Designing a nanobody against Cas2

The target is Cas2, a bacterial CRISPR-associated endoribonuclease. Its binding site is a mostly helical surface with a few loop residues.

Target sequence: MPMTVVVTRDVADRYRGFLASVMPEVAPGVYVSPEVSRAVRERIWTVLSDWWATMPGGSVVMSWRDGTSAGGLGLAMLGTPPVELADLDGVLVVRRKASTPPVL

Starting nanobody: QVQLQESGGGLVQAGGSLRLSCAASGRTIDLYYMGWYRQAPGKERELVATIDDGGGTDYADSVRGRFTIARDNAKNTVYLQMNSLNPEDTAVYYCNAFRIGKYDQKLEDYWGQGTQVTVSS

Folding the sequences together gives this model.
Amino acid sequence: MPMTVVVTRDVADRYRGFLASVMPEVAPGVYVSPEVSRAVRERIWTVLSDWWATMPGGSVVMSWRDGTSAGGLGLAMLGTPPVELADLDGVLVVRRKASTPPVL
Amino acid sequence: QVQLQESGGGLVQAGGSLRLSCAASGRTIDLYYMGWYRQAPGKERELVATIDDGGGTDYADSVRGRFTIARDNAKNTVYLQMNSLNPEDTAVYYCNAFRIGKYDQKLEDYWGQGTQVTVSS
Repeated sequence: MPMTVVVTRDVADRYRGFLASVMPEVAPGVYVSPEVSRAVRERIWTVLSDWWATMPGGSVVMSWRDGTSAGGLGLAMLGTPPVELADLDGVLVVRRKASTPPVL
Repeated sequence: QVQLQESGGGLVQAGGSLRLSCAASGRTIDLYYMGWYRQAPGKERELVATIDDGGGTDYADSVRGRFTIARDNAKNTVYLQMNSLNPEDTAVYYCNAFRIGKYDQKLEDYWGQGTQVTVSS
């Protein structure tokens, strides 16, 4: 069964309350479930995205198995710098796009 | 199965007020997240206001302070009070009810047919 993972950081309480109501919270702000269908996952993301338009702040990352994406990894993000998934010699790596200034 | 029917739309002058209603039938709405969305011609549907099953609310920045969402579970109805309307609020307004079961992952996602709100300058 493919796993869906959602990780939140510094988001409004409503995000965490909603996610806890639909997915097990295994650590503060970390939600995982092997039972989330594509339709349910997409509706969850629509909820988070809609709320983000009205209540931005912090970050949300959702990850799932996606056989059509590089490395089989589906990824969606709010409030984080955009990232790119790349295959380097058979190893899935993450690259930050140049539009995000480095933080020292 | 939940069926949603919006009402209360119409033509109003800028600065005016309207109250939209979303009457639900088929099931009680007390366990559902309820929301109002709107879609102006040529634009994507956007979230206007939400109210969760515990009564917590949120609003788009463009309507915050002017619109109020409320639910009345005894009447199985959700309201949107719209004050200080301006022409940019002109749109078809849709009611949404959704619920996702934690253990069964059952997705329930219902939409009304919409009600037109037109704000004249």

All structures and binding outcomes here come from computation, not experiment. Numbering runs sequentially along each chain, without an antibody scheme. Every mutation is in the binder, and each variant is built on and compared with the running best, initially the starting nanobody.

If the binder carried Thr50Val and Asp109Asn, would its predicted binding get stronger? No, it would weaken instead. In CDR2, Thr50 hydrogen-bonds to target Arg14, whereas valine only rests against it. In CDR3, Asp109 forms a salt bridge with target Arg43, which neutral asparagine hardly reaches. Either loss could be responsible.

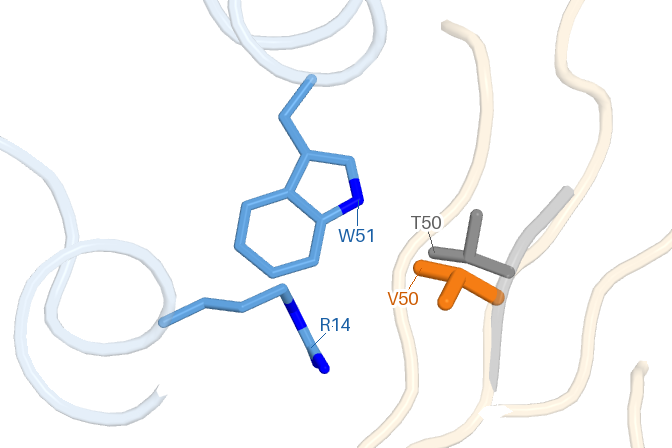
Thr50Val beside target Arg14 and Trp51, with the old side chain gray, the new one orange and target residues blue. Each close-up shows one of several predicted models, with close polar atoms joined by dashes; the text counts only contacts that most of the models share.

Suppose Tyr33Gln were present. Would this nanobody become a poorer binder? Yes, the prediction is a poorer one. Tyr33 in CDR1 lies against target Phe18 and Trp51, while glutamine finds no lasting contact. This aromatic patch probably suits a ring better than a flexible amide.

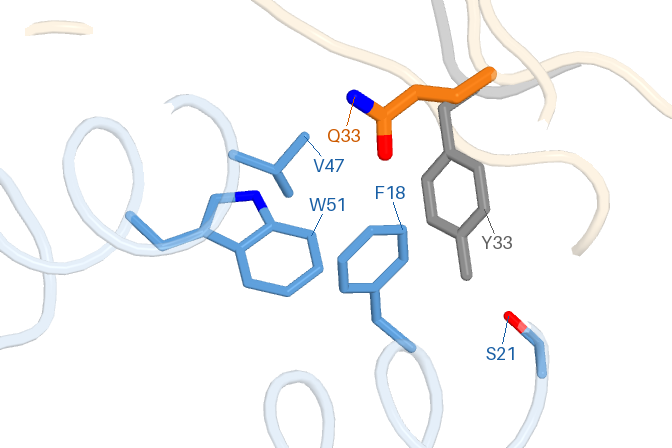
Tyr33Gln with target Phe18, Ser21, Val47 and Trp51.

Does binding get worse or better with Tyr33Trp and Phe98Asp? Much worse, the prediction suggests, though the binder cannot be placed reliably. Before the change, Tyr33 touches target Phe18 and Trp51, and Phe98 in CDR3 touches target Phe18, Arg43 and Val47. Tryptophan may crowd the site, or aspartate may resist burial there.

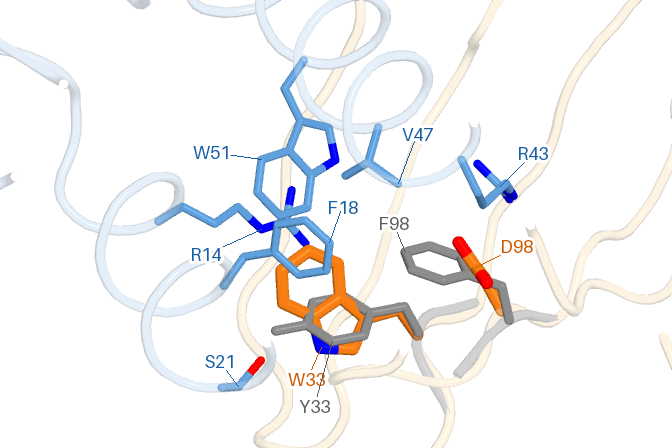
Tyr33Trp and Phe98Asp laid onto the earlier pose, with target Arg14, Phe18, Arg43 and Trp51.

If Asp52Ser went into the binder, would the complex be more or less stable? Less stable, as modelled, and its arrangement becomes uncertain. Asp52 in CDR2 makes a salt bridge with target Arg14. Serine has no charge to offer, which plausibly explains the decline.

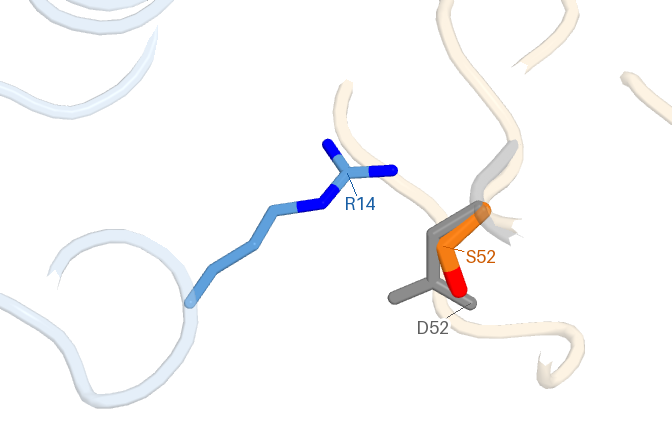
Asp52Ser laid onto the earlier pose, with target Arg14.

With Asp58Phe, would binding get stronger? Yes, it is predicted to. Asp58 in CDR2 hydrogen-bonds to target Thr54 and touches Met55. Phenylalanine spreads across target Arg14, Trp51, Thr54 and Met55, and binder Tyr33 trades its contact with target Trp51 for a hydrogen bond to Ser21. Broader nonpolar packing seems to outweigh the hydrogen bonds lost here and at binder Tyr37 and Thr50. This variant becomes the running best.

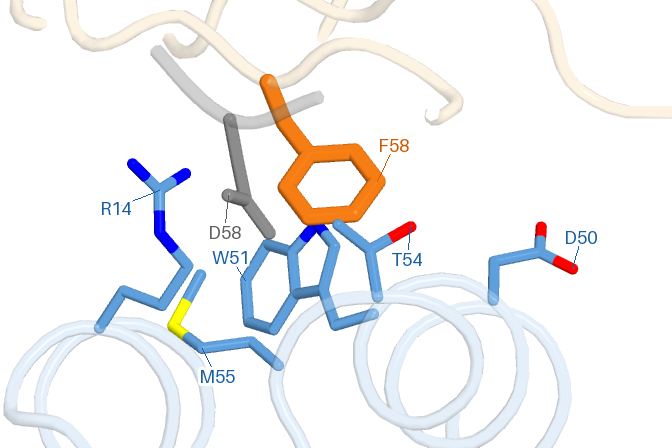
Asp58Phe with target Arg14, Trp51, Thr54 and Met55.

Suppose Gly101Arg and Leu107Val were added in CDR3. Would the binder be poorer? Yes, far poorer by prediction, with no dependable placement. Gly101 only grazes target Val22, while Leu107 sits against target Ala39 and Arg43. Arginine might not fit where glycine does, and valine might be too short, but the two effects cannot be separated.

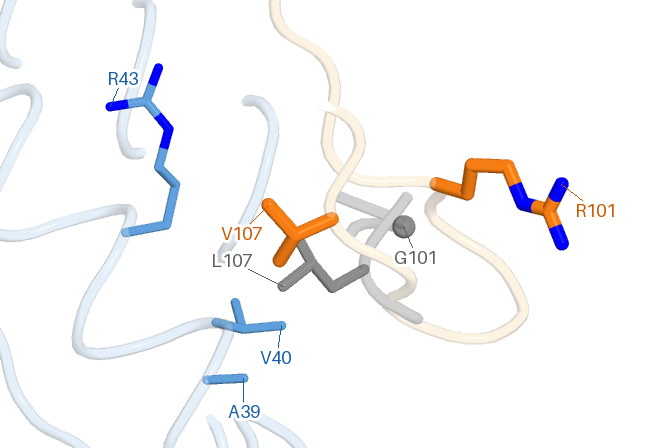
Leu107Val and Gly101Arg with target Ala39, Val40 and Arg43.

Is binding worse or better with Tyr33Ser and Phe98Ile? Much worse, most likely, although the modelled complex is uncertain. In the running best, Tyr33 meets target Phe18 and hydrogen-bonds to Ser21, and Phe98 covers target Phe18, Arg43 and Val47. Removing both rings may leave target Phe18 poorly covered, but this pair alone cannot show which matters more.

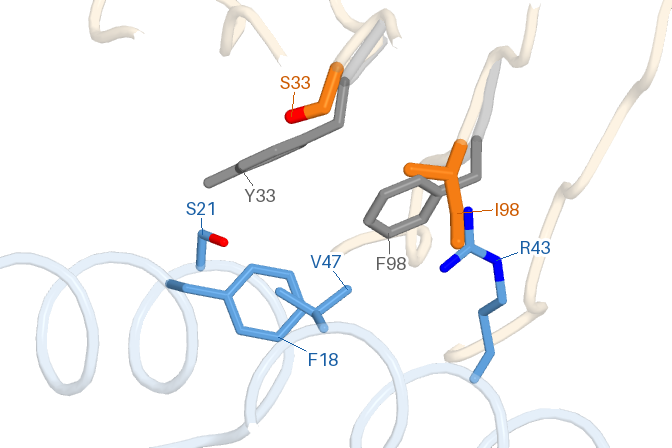
Phe98Ile and Tyr33Ser laid onto the earlier pose, with target Phe18, Ser21, Arg43 and Val47.

If Ile100Phe went in, would the complex be more or less stable? Far less stable in the prediction, which finds no convincing pose. Ile100 in CDR3 nestles among target Val22, Val40 and Ile44. Phenylalanine is also hydrophobic, so the likely problem is its bulk or flat shape.

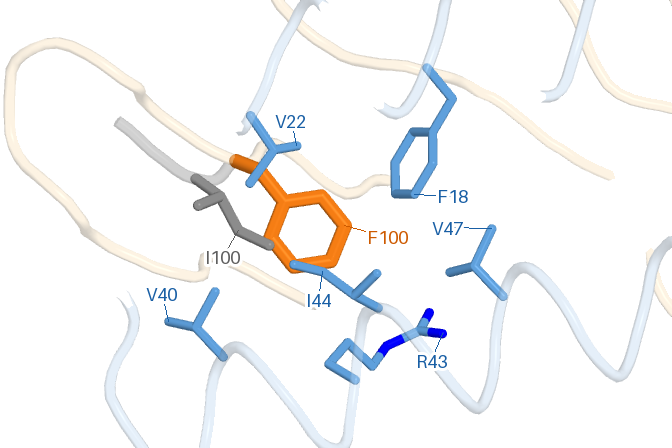
Ile100Phe with target Val22, Val40, Ile44 and neighbours.

If the binder carried Phe58Asn and Gln105Gly, would binding get stronger? No, it is expected to weaken sharply. Asn58 hydrogen-bonds to target Thr54 and the Asp50 backbone and still touches Trp51, but gives up the ring's packing on Arg14 and Met55. In CDR3, Gly105 loses glutamine's hydrogen bond to the target Val22 backbone and its packing on target Ser33 and Val36. Both losses may contribute.

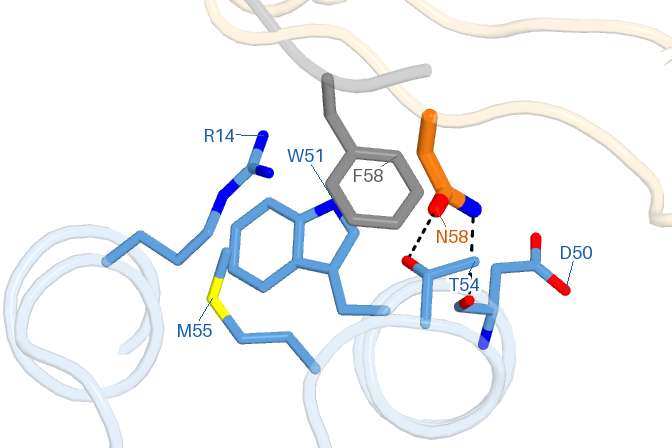
Phe58Asn with target Arg14, Asp50, Trp51, Thr54 and Met55.

Suppose Leu107Glu were present. Would this be a poorer binder? Yes, a much poorer one, as computed, and its position on the target is doubtful. Leucine lies against target Ala39 and Arg43. A glutamate near arginine might look attractive, but this spot seems to need nonpolar packing, which the stem of an arginine can also accept.

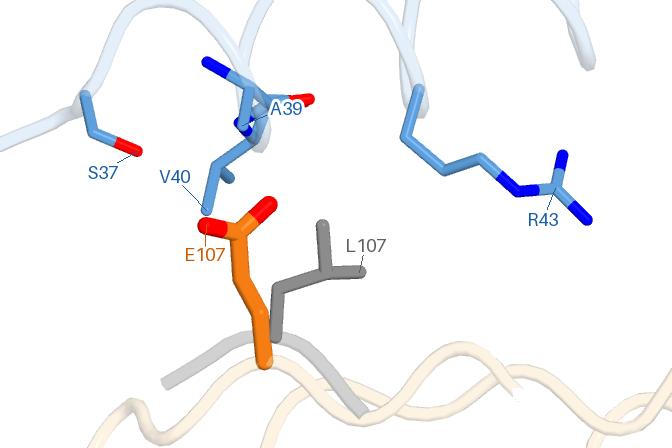
Leu107Glu laid onto the earlier pose, with target Ser37, Ala39, Val40 and Arg43.

Does binding get worse or better with Phe58Asn alone? Much worse, by prediction. Asparagine touches target Trp51 and hydrogen-bonds to Thr54, but again leaves Arg14 and Met55. This mutation is enough for a large drop even with binder Gln105 intact, suggesting that a hydrogen bond cannot replace hydrophobic coverage here.

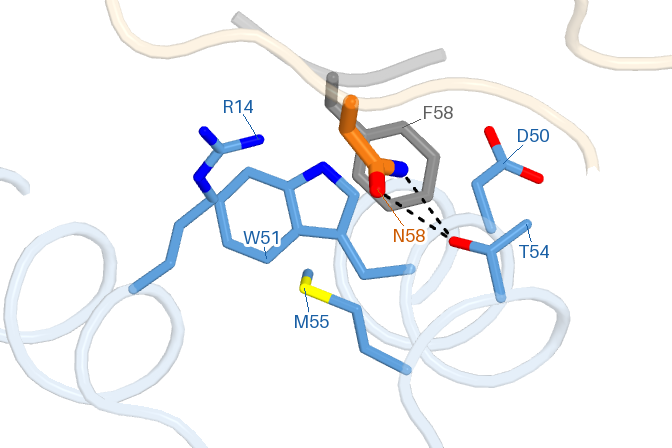
Phe58Asn with target Arg14, Trp51, Thr54 and Met55.

With Leu107Gln, would the complex be more or less stable? Much less stable, as modelled, again without a trustworthy pose. Leucine's partners are target Ala39 and Arg43. Since neutral glutamine fares badly just as glutamate does, the loss of leucine's hydrophobic shape is a likelier cause than charge.

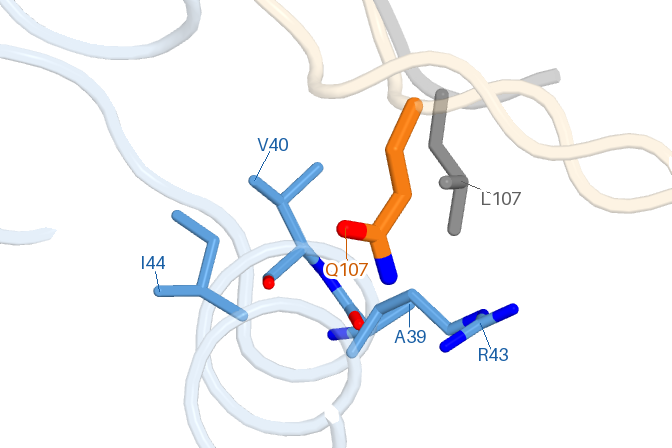
Leu107Gln laid onto the earlier pose, with target Ala39, Val40, Arg43 and Ile44.

If the binder carried Ile100Val, would binding get stronger? No, the model has it weakening. Valine keeps target Val22 and Val40 but no longer reaches Ile44, and a backbone hydrogen bond gained between binder Gly56 and target Arg14 does not appear to compensate. With phenylalanine seemingly too large and valine too small, isoleucine looks well matched.

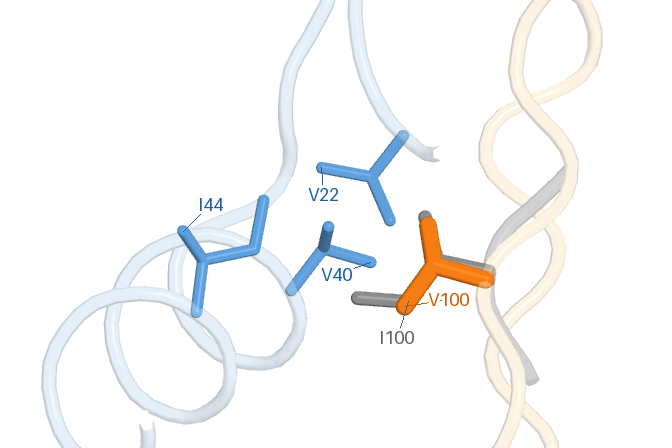
Ile100Val with target Val22, Val40 and Ile44.

Suppose Phe58Leu and Phe98Ile were present. Would the binder be poorer? No, it is predicted to be better. Leu58 keeps target Arg14, Trp51 and Met55 while releasing Thr54. Ile98 keeps target Phe18 and Val47 while releasing Arg43, and binder Tyr33 returns to target Trp51, losing its bond to Ser21. Smaller hydrophobic groups may let the surfaces settle together, though the contacts do not clearly explain the gain and neither mutation can take sole credit. Because Ile98 is tolerated here, Ser33 becomes the likelier culprit in the earlier pair. This variant is now the running best.

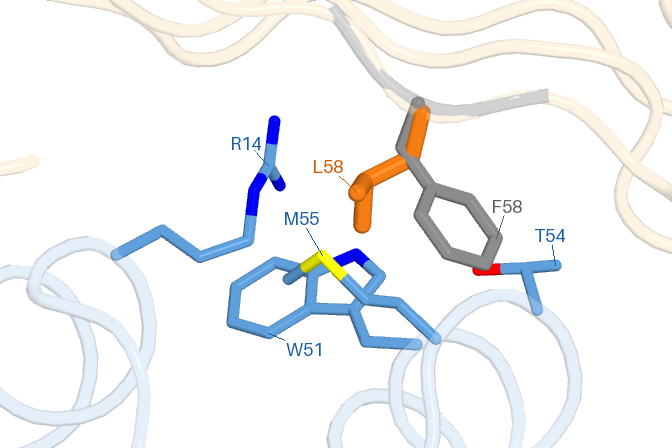
Phe58Leu, with the old binder laid onto the new pose, beside target Arg14, Trp51, Thr54 and Met55.

Does binding get worse or better with Asp109Gln? Much worse, most likely, going by the prediction. Aspartate packs against target Arg43 and pairs with its charge, whereas glutamine merely brushes Arg43 and Val47. Contacts gained elsewhere do not rescue it. Together with the earlier variant carrying Asn109, this points to the value of the salt bridge.

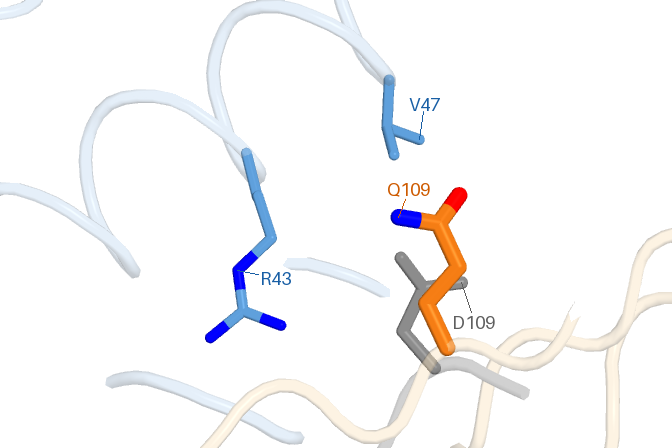
Asp109Gln with target Arg43 and Val47.

If Leu58Arg went in, would the complex be more or less stable? Far less stable, as computed. Leucine contacts target Arg14, Trp51 and Met55, while arginine touches only Thr54 and Met55. It abandons the tryptophan, and its positive charge is probably unwelcome near target Arg14.

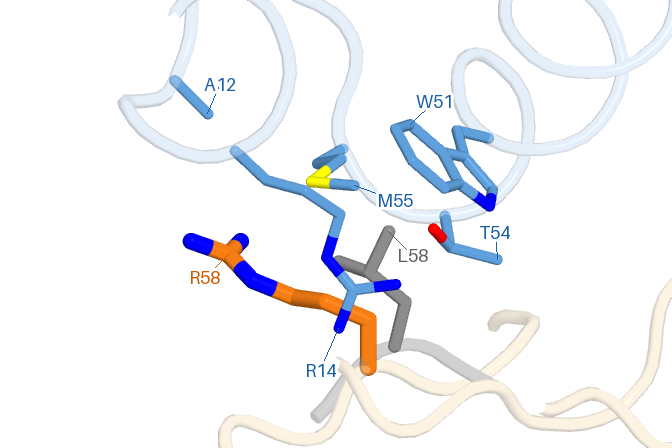
Leu58Arg with target Arg14, Trp51, Thr54 and Met55.

The best design overall carries Asp58Leu and Phe98Ile relative to the start. It is predicted to bind far better than the starting nanobody, with moderate confidence in the modelled interface.

Final nanobody: QVQLQESGGGLVQAGGSLRLSCAASGRTIDLYYMGWYRQAPGKERELVATIDDGGGTLYADSVRGRFTIARDNAKNTVYLQMNSLNPEDTAVYYCNAIRIGKYDQKLEDYWGQGTQVTVSS

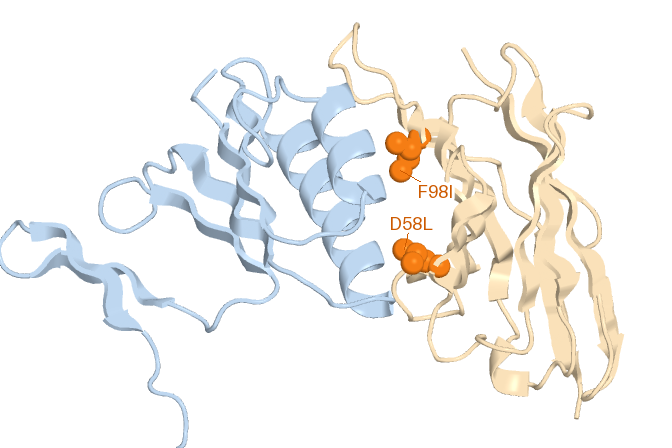
The whole final complex, with the target pale blue, the binder pale orange and side chains that differ from the start as orange spheres.

The predictions favor a compact hydrophobic core supported by polar contacts to the target's arginines. Binder position 58 needs a nonpolar side chain, such as leucine or phenylalanine, against target Arg14, Trp51 and Met55. Tyr33 covers target Phe18 and Trp51, and Ile98, introduced together with Leu58, meets target Phe18 and Val47. Position 107 favors leucine, which in the final model lies against target Phe18, Val22, Val40 and Arg43. Position 109 favors a negative charge to pair with target Arg43, while binder Thr50 hydrogen-bonds to target Arg14. Binder Asp52 and Ile100 also look worth keeping, although neither is among the final model's main contacts.

The predictions argue against polar or charged side chains at binder positions 58 and 107, trading the ring at 33 for a smaller polar group, enlarging or shrinking Ile100, and neutralizing Asp52 or Asp109.